Fitting a minibinder to a YhcH/YjgK/YiaL family protein

How do you hold a helix against a surface that mixes greasy side chains, exposed backbone and charges of both signs? Covering nonpolar atoms usually pays, but a polar group stripped of its water needs a new partner. That is the problem posed by the strands and loops of this site on a YhcH/YjgK/YiaL family protein from Eubacteriales. All structures and outcomes here are computed, and none comes from an experiment.

The target: MIFSKLNGGDDLSAYPAAIQRALAYLRDTDIMSLELGRHELEGDDMFVNVMDMTTHPMEGSHPEVHKKYIDLMYWPEGGERIGVAPYLGTEPVFEARPENDISLLEDVANECMLVATPGCFGIFFPWDAHRPALMLGDAPATSRKVVVKISMALLAR

The starting binder, 76 residues long: GLTPEQVATLTERERNVYESARELIAAIEQNAKDLEEAKKLGPKEARKALGRLYQPLNRYQEDVQGEYEKIMARFQ

Modelled complex:
């Protein structure tokens, strides 16, 4: 898991090349001007989901993992809390949807809370269980969010 | 929703989006009913039900909403 600022002090040359391309896209694009939905950058190997995301309480929610894709999350406005924990592969599964590259877990151990605000990005690999879209305050709020899906196959190159 | 004839005109990708969206909408609708019942039990149960309601909403917003709306607009 990597959690940082898009226009911060990161040395991007230290990241895998596919992640460098995704971060460059986010720096160079007016995200607020994009239509909602899917935008393909490199076909099914790399695409962006643009959404207006509504936050919710932690209670009743389930952490998730992905096998095929890395989640690179970016918040141009608003924000959320995100639970993150190491995924060991032994956690009880609440619901698996392999056709959608997602498994929801009953719960996780060692969960840490990230506080994402405008300009943050988060990178969640298949070994990072995460619980996104948690309320920052006391009520649900809606704001623009993007998730760049990056195929793990691109990291082998 | 679409008729079976309209669904038959979708590509495989579009059909997966459509079917996923319909499933998530049904879950959201059921969980909204569950929230109304949970409110009668107290604020702790209402808060859990609210989290359960919004989780499928977030999956809908992220994964399918944009593409689903484009599909539905085609058949207006």
């Amino acid at each position: 898991m990597i959690f940082s600022k898009l226009n911060g002090g990161d040395d991007l040359s230290a990241y895998p090349a596919a992640i460098q391309r995704a971060l460059a896209y986010l720096r160079d694009t007016d995200i607020m001007s994009l239509e909602l939905g899917r935008h393909e950058l490199e076909g099914d190997d790399m695409f962006v989901n643009v959404m207006d995301m509504t936050t919710h309480p932690m209670e009743g929610s389930h952490p998730e993992v992905h096998k095929k894709y890395i989640d690179l999350m970016y918040w141009p406005e608003g924000g959320e809390r995100i639970g993150v924990a190491p995924y060991l592969g032994t956690e009880p599964v609440f619901e698996a949807r392999p056709e959608n590259d997602i498994s929801l877990l009953e719960d996780v151990a060692n969960e840490c809370m990230l506080v994402a605000t405008p300009g943050c990005f988060g990178i969640f690999f298949p070994w990072d269980a995460h619980r996104p879209a948690l309320m920052l305050g006391d009520a649900p709020a809606t704001s623009r969010k993007v998730v760049v899906k990056i195929s793990m196959a691109l990291l082998a190159r | 929703g679409l008729t079976p004839e309209q669904v038959a005109t979708l590509t495989e990708r579009e059909r997966n989006v459509y079917e996923s969206a319909r499933e998530l909408i049904a879950a959201i609708e059921q969980n909204a009913k569950d929230l109304e019942e949970a409110k009668k039990l107290g604020p702790k149960e209402a808060r859990k039900a609210l989290g359960r309601l919004y989780q499928p909403l977030n999956r809908y917003q992220e994964d399918v909403q944009g593409e689903y709306e484009k599909i539905m607009a085609r058949f207006q």

The binder meets the site mainly through its third helix, with help from its second. Each step makes swaps in the binder and is compared with the parent sequence, the best design up to that point.

Q: What does Asn31→Asp, in helix 2, do to predicted affinity?

A: It raises it, and Asp31 joins the parent sequence. Neither residue keeps steady contact with the target. Elsewhere, binder Asn58 picks up target Met51 and binder Glu62 picks up target Asn49, while binder Tyr54 loses target Pro140 and binder Gln61 loses its hydrogen bonds to target Thr54. These shifts offer no clear explanation for the gain.

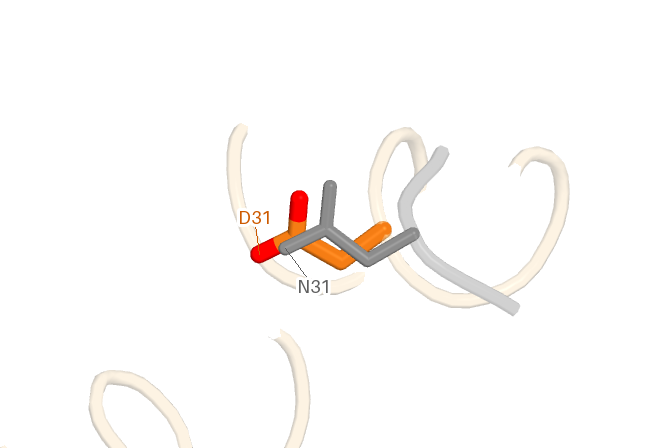
Asn31→Asp, with the old side chain gray and the new one orange; target residues, blue in the close-ups, are too distant to appear here. The close-ups each come from a single predicted structure, whose polar contacts are dashed; the discussion ignores those that don't recur across predictions.

Q: Do Leu50→Met and Gln61→Asp, both in helix 3, impair modelled binding?

A: Yes, so the parent sequence stands. Met50 keeps leucine's contact with target Pro57 and also reaches Pro140. Asp61, like the glutamine, only grazes target Met51 and Asp52. A new negative charge near that aspartate could be costly, but the swaps cannot be judged separately.

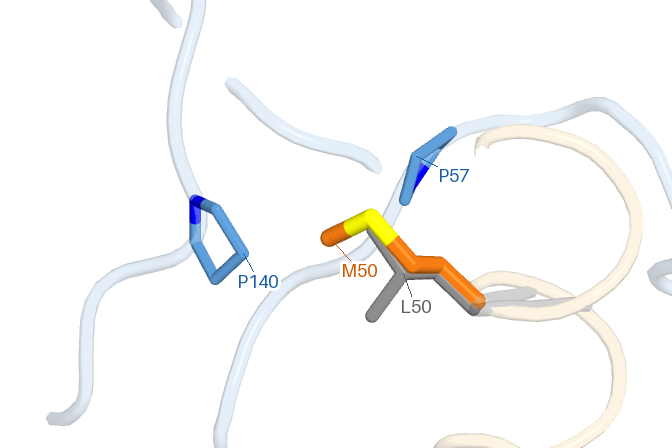
Leu50→Met beside target Pro57 and Pro140.

Q: Is predicted binding gained or reduced with Gly66→Ser, in helix 3?

A: Gained, and Ser66 is carried forward. Glycine has no lasting target contact, whereas serine hydrogen-bonds to the backbone of target Arg38. That bond may help, as may replacing a flexible glycine within a helix.

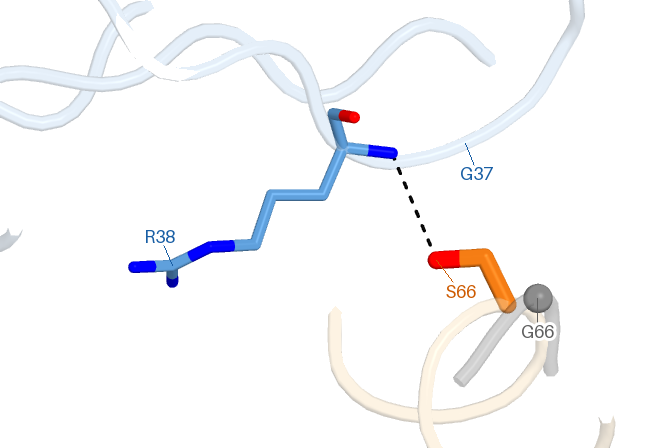
Gly66→Ser with target Gly37 and Arg38.

Q: Is computed binding worse or better with Gly51→Ala and Val64→Phe, in helix 3?

A: Better, and both enter the parent sequence. Gly51 only brushes a target loop, while alanine's methyl group settles against its His56, Gly60 and Ser61. Phe64 rests on target Asn100, where valine makes no steady contact. Binder Asn16 also gains a hydrogen bond to Asn100 and binder Leu50 reaches target Pro140, though binder Arg52 leaves target Gly60. Both swaps plausibly fill empty space, and this step cannot divide the credit.

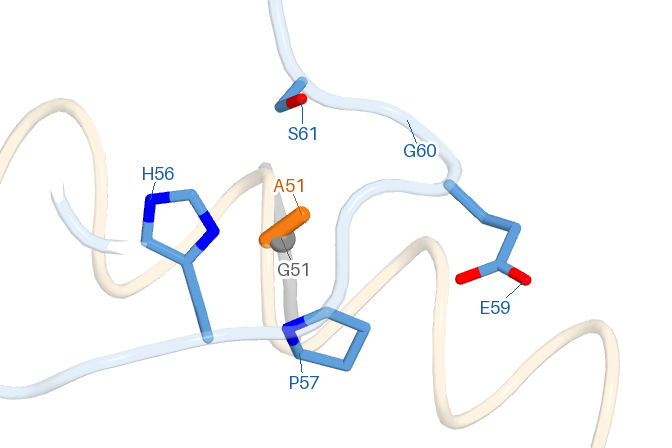
Gly51→Ala beside the target loop containing His56, Gly60 and Ser61.

Q: Do Arg47→Ala and Asn58→Ile, in helix 3, hurt or help predicted binding?

A: They hurt badly and are dropped. In the parent sequence, Arg47 lies against target Pro57 and forms a salt bridge with Glu59. Binder Asn58 touches target Met51 and Met53 and hydrogen-bonds to the Thr54 backbone. Neither replacement side chain can make such polar links, and the variant has no reliable modelled placement on the target. Either swap could be responsible.

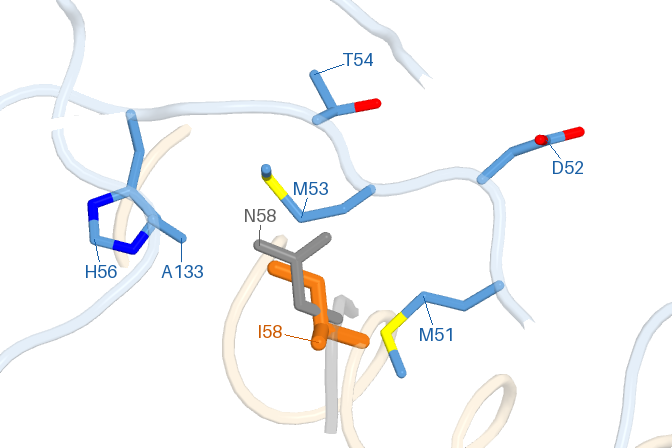
Asn58→Ile near target Met51, Met53 and Thr54.

Q: What do Asn16→Gln, in helix 2, and Phe64→Val do to predicted affinity?

A: They lower it, and neither is kept. Asn16 hydrogen-bonds to target Asn100 and Phe64 leans on it, but the longer glutamine and smaller valine both lose touch. Binder Arg59 also comes close to the like charge of target Arg97. Letting go of Asn100 is a likely cost, with each swap's share unknown.

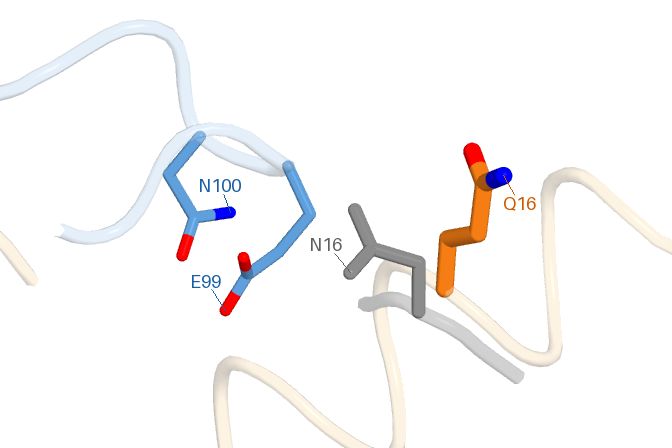
Asn16→Gln near target Glu99 and Asn100.

Q: Does Glu62→Tyr, in helix 3, impair modelled binding?

A: Yes, and Glu62 stays. The glutamate sits against target Asn49, Met51 and Val147. Tyrosine keeps these neighbours, adds target Lys149 and makes a hydrogen bond to Asn49 involving backbone. The longer contact list does not explain the loss, though a negative charge may suit the vicinity of Lys149 better than a bulky ring.

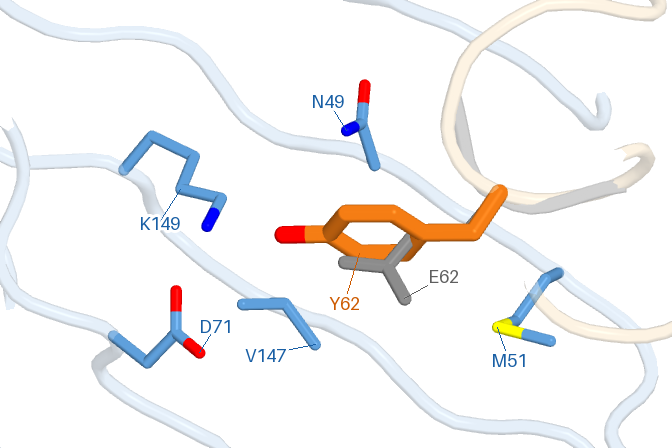
Glu62→Tyr among target Asn49, Met51, Val147 and Lys149.

Q: Is predicted binding gained or reduced with Lys48→Tyr, in helix 3?

A: Neither; it is about the same, and the parent sequence keeps Lys48. Lysine lies along target Glu59 and Gly60, while tyrosine touches only Gly60. This lysine makes no salt bridge with Glu59, which may be why its charge is dispensable.

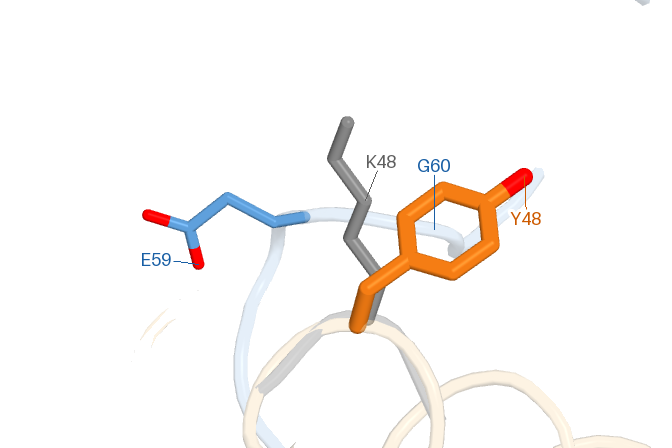
Lys48→Tyr beside target Glu59 and Gly60.

Q: Is computed binding worse or better with Arg47→Asn and Phe64→Met?

A: Worse, so both are set aside. The short, neutral Asn47 still touches target Pro57 but has no salt bridge to Glu59. Met64 still meets target Asn100, yet binder Asn16 loses its hydrogen bond there, and binder Arg59 approaches target Arg97. With both ends of the interface disturbed, the blame cannot be assigned.

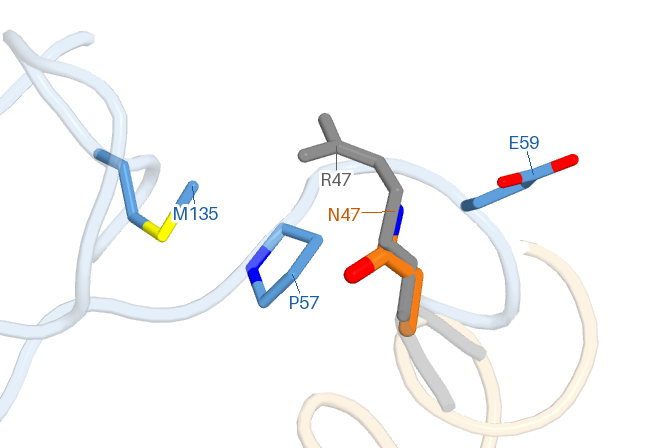
Arg47→Asn near target Pro57 and Glu59.

Q: Do Tyr54→Leu, in helix 3, and Glu62→Tyr hurt or help predicted binding?

A: They hurt, and the parent sequence is unchanged. Leu54 keeps the ring's contacts with target Thr54, His56 and Pro140. Tyr62 keeps glutamate's with target Asn49, Met51 and Val147, and binder Ala51 gains target Pro57. Since Tyr62 is unfavourable alone, this says little about leucine.

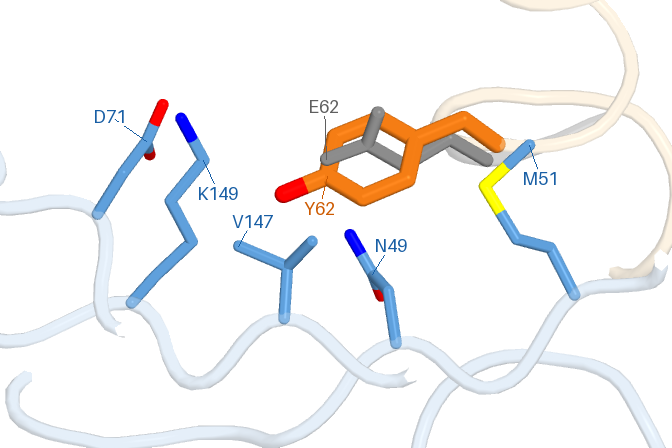
Glu62→Tyr near target Asn49, Met51 and Val147.

Q: What do Ala51→Val and Asp63→Glu, in helix 3, do to predicted affinity?

A: They lower it and are not retained. Val51 still meets target His56 and Ser61 but trades Gly60 for Pro57, and binder Lys48 slips off target Glu59. Asp63 hydrogen-bonds to target Asn49, whereas the longer glutamate only skims Asn49, Asn100 and Ile102. Crowding at the loop, the missing bond, or both could account for the drop.

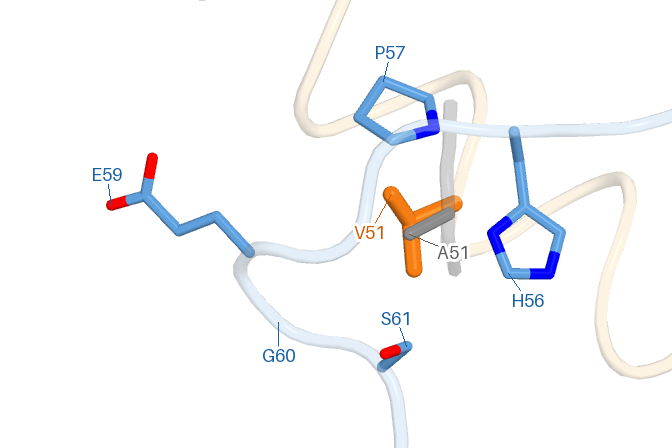
Ala51→Val beside target His56, Pro57, Gly60 and Ser61.

Q: Does Tyr54→Phe impair modelled binding?

A: No, it is left roughly intact, and Tyr54 remains in the parent sequence. Both rings nestle against target Thr54, His56 and Pro140. Only the hydroxyl is removed, so it apparently adds little.

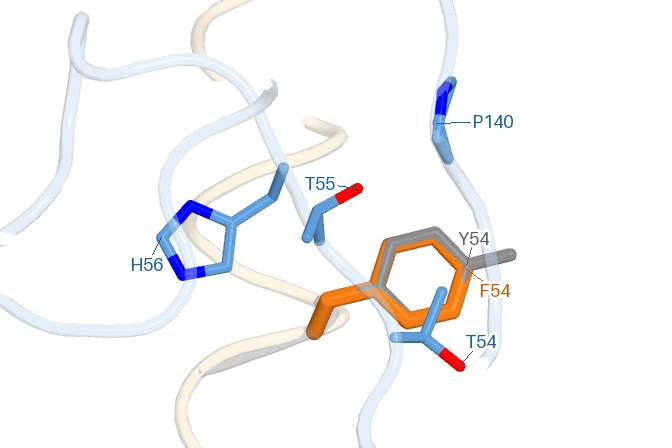
Tyr54→Phe against target Thr54, His56 and Pro140.

Q: Is predicted binding gained or reduced with Asn58→Trp?

A: Greatly reduced, and the swap is discarded. Asparagine fits against target Met51 and Met53 while bonding to the Thr54 backbone. With tryptophan, no dependable arrangement of the complex emerges. Its large rings probably cannot reproduce the small amide's fit and hydrogen bond.

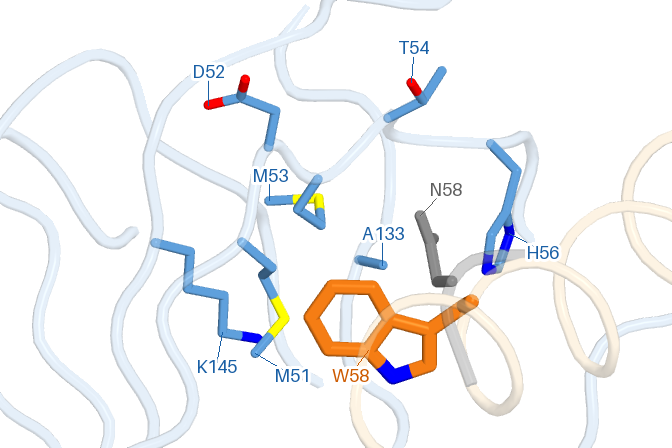
Asn58→Trp near target Met51, Met53 and Thr54.

Q: Is computed binding worse or better with Asn58→Leu?

A: Far worse, again with no trustworthy placement, so Asn58 stays. Leucine is close to asparagine in size and might seem suited to the target's methionines, but it cannot hydrogen-bond to the backbone of target Thr54. Bulk alone is therefore an unlikely explanation. Taken with tryptophan and the paired isoleucine swap, this suggests the position needs a well-placed polar group.

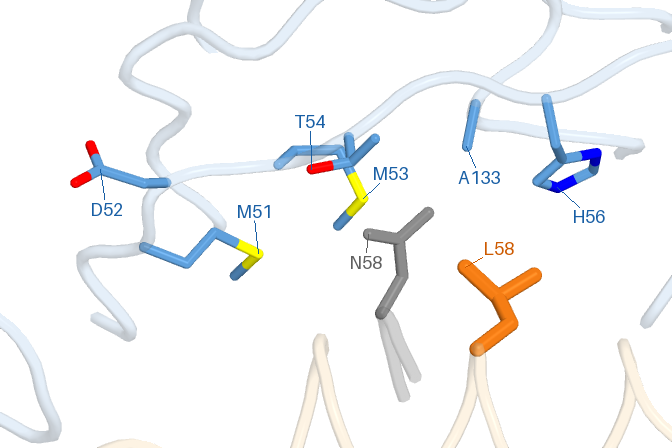
Asn58→Leu near target Met51, Met53 and Thr54.

Q: Does Arg47→Val hurt or help predicted binding?

A: It hurts a great deal and is rejected. Valine keeps contact with target Pro57 but gives up the salt bridge to Glu59. Binder Asn16 also loses its bond to target Asn100, binder Leu50 leaves target Pro140, and binder Glu23 nears the like-charged target Glu99. The arginine may help seat the whole binder.

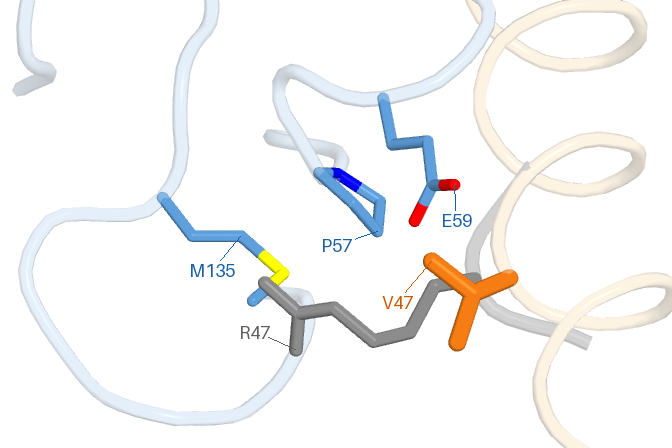
Arg47→Val near target Pro57 and Glu59.

Q: What does Phe64→Tyr do to predicted affinity?

A: It lowers it, so Phe64 is retained. Tyrosine replaces the snug contact against target Asn100 with a hydrogen bond, and binder Arg59 moves near target Arg97. An exposed hydrogen bond competes with water and may not repay the lost packing.

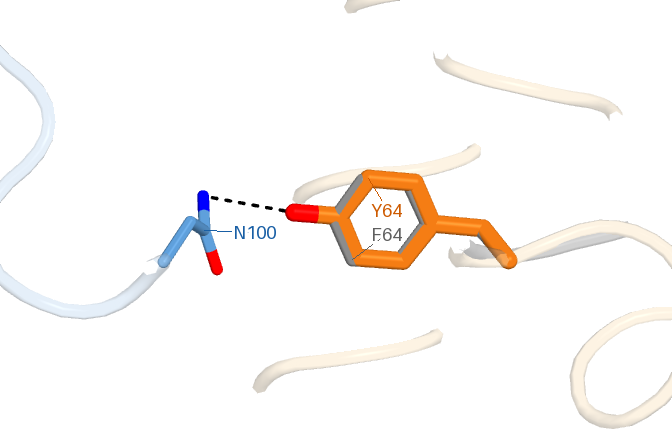
Phe64→Tyr beside target Asn100.

Q: Does Arg47→Leu impair modelled binding?

A: Yes, though less than valine does, and Arg47 stays. Leucine also touches target Pro57 without pairing with Glu59. Every replacement tried here removes the positive charge, pointing to the salt bridge as the common loss. Valine's poorer fit in a helix may explain its extra cost.

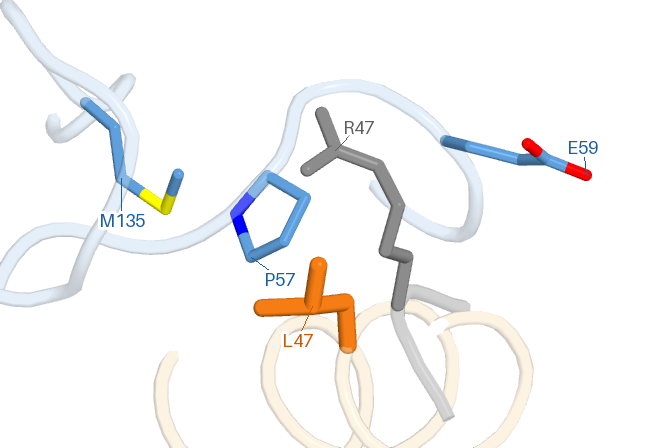
Arg47→Leu near target Pro57 and Glu59.

Q: Is predicted binding gained or reduced with Ser66→Val?

A: Neither; it is about level, and Ser66 stays. In the current parent sequence, serine only grazes target Leu36, Gly37 and Arg38, so its earlier hydrogen bond seems inessential. Valine sits more closely against Leu36 and Gly37, but binder Leu50 loses target Pro140 and binder Arg59 nears target Arg97. These effects may cancel.

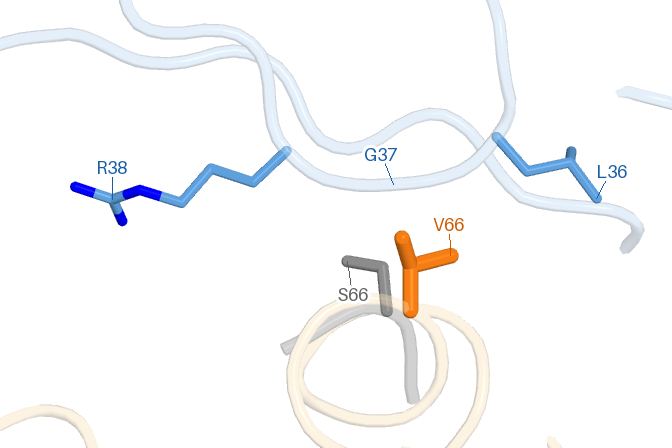
Ser66→Val beside target Leu36, Gly37 and Arg38.

The best design overall carries Asn31→Asp, Gly51→Ala, Val64→Phe and Gly66→Ser. It is predicted to bind far better than the starting binder, with a confidently modelled interface.

Its sequence: GLTPEQVATLTERERNVYESARELIAAIEQDAKDLEEAKKLGPKEARKALARLYQPLNRYQEDFQSEYEKIMARFQ

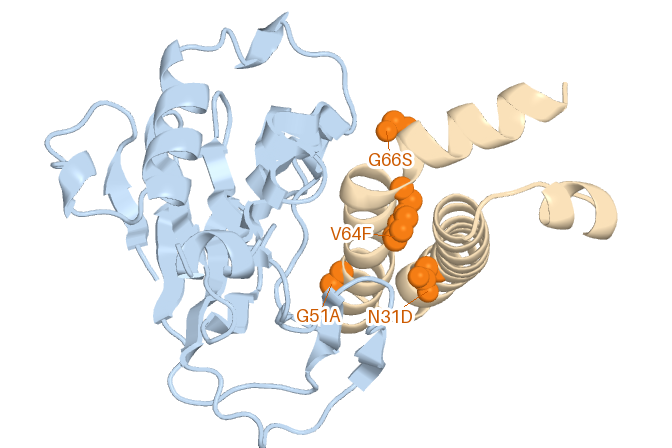
The final complex, with the target pale blue, the binder pale orange and side chains that differ from the start as orange spheres.

So what does this target want? Above all, the predictions favor asparagine at binder position 58, bonding to the backbone of target Thr54, and arginine at 47, pairing with target Glu59. Hydrophobic replacements at either position are costly. They also favor phenylalanine over tyrosine at 64, against target Asn100, and glutamate over tyrosine at 62, against target Asn49, Met51 and Val147.

Evidence from paired swaps is less certain, but supports a small alanine at binder position 51, Asn16 bonding to target Asn100, and Asp63 bonding to target Asn49. Either aromatic ring tried serves at binder position 54, lysine or tyrosine at 48, and serine or valine at 66. Asp31 helps for reasons the contacts leave open. Throughout, the predictions favor keeping the well-placed polar anchors and avoiding extra bulk that merely adds contacts.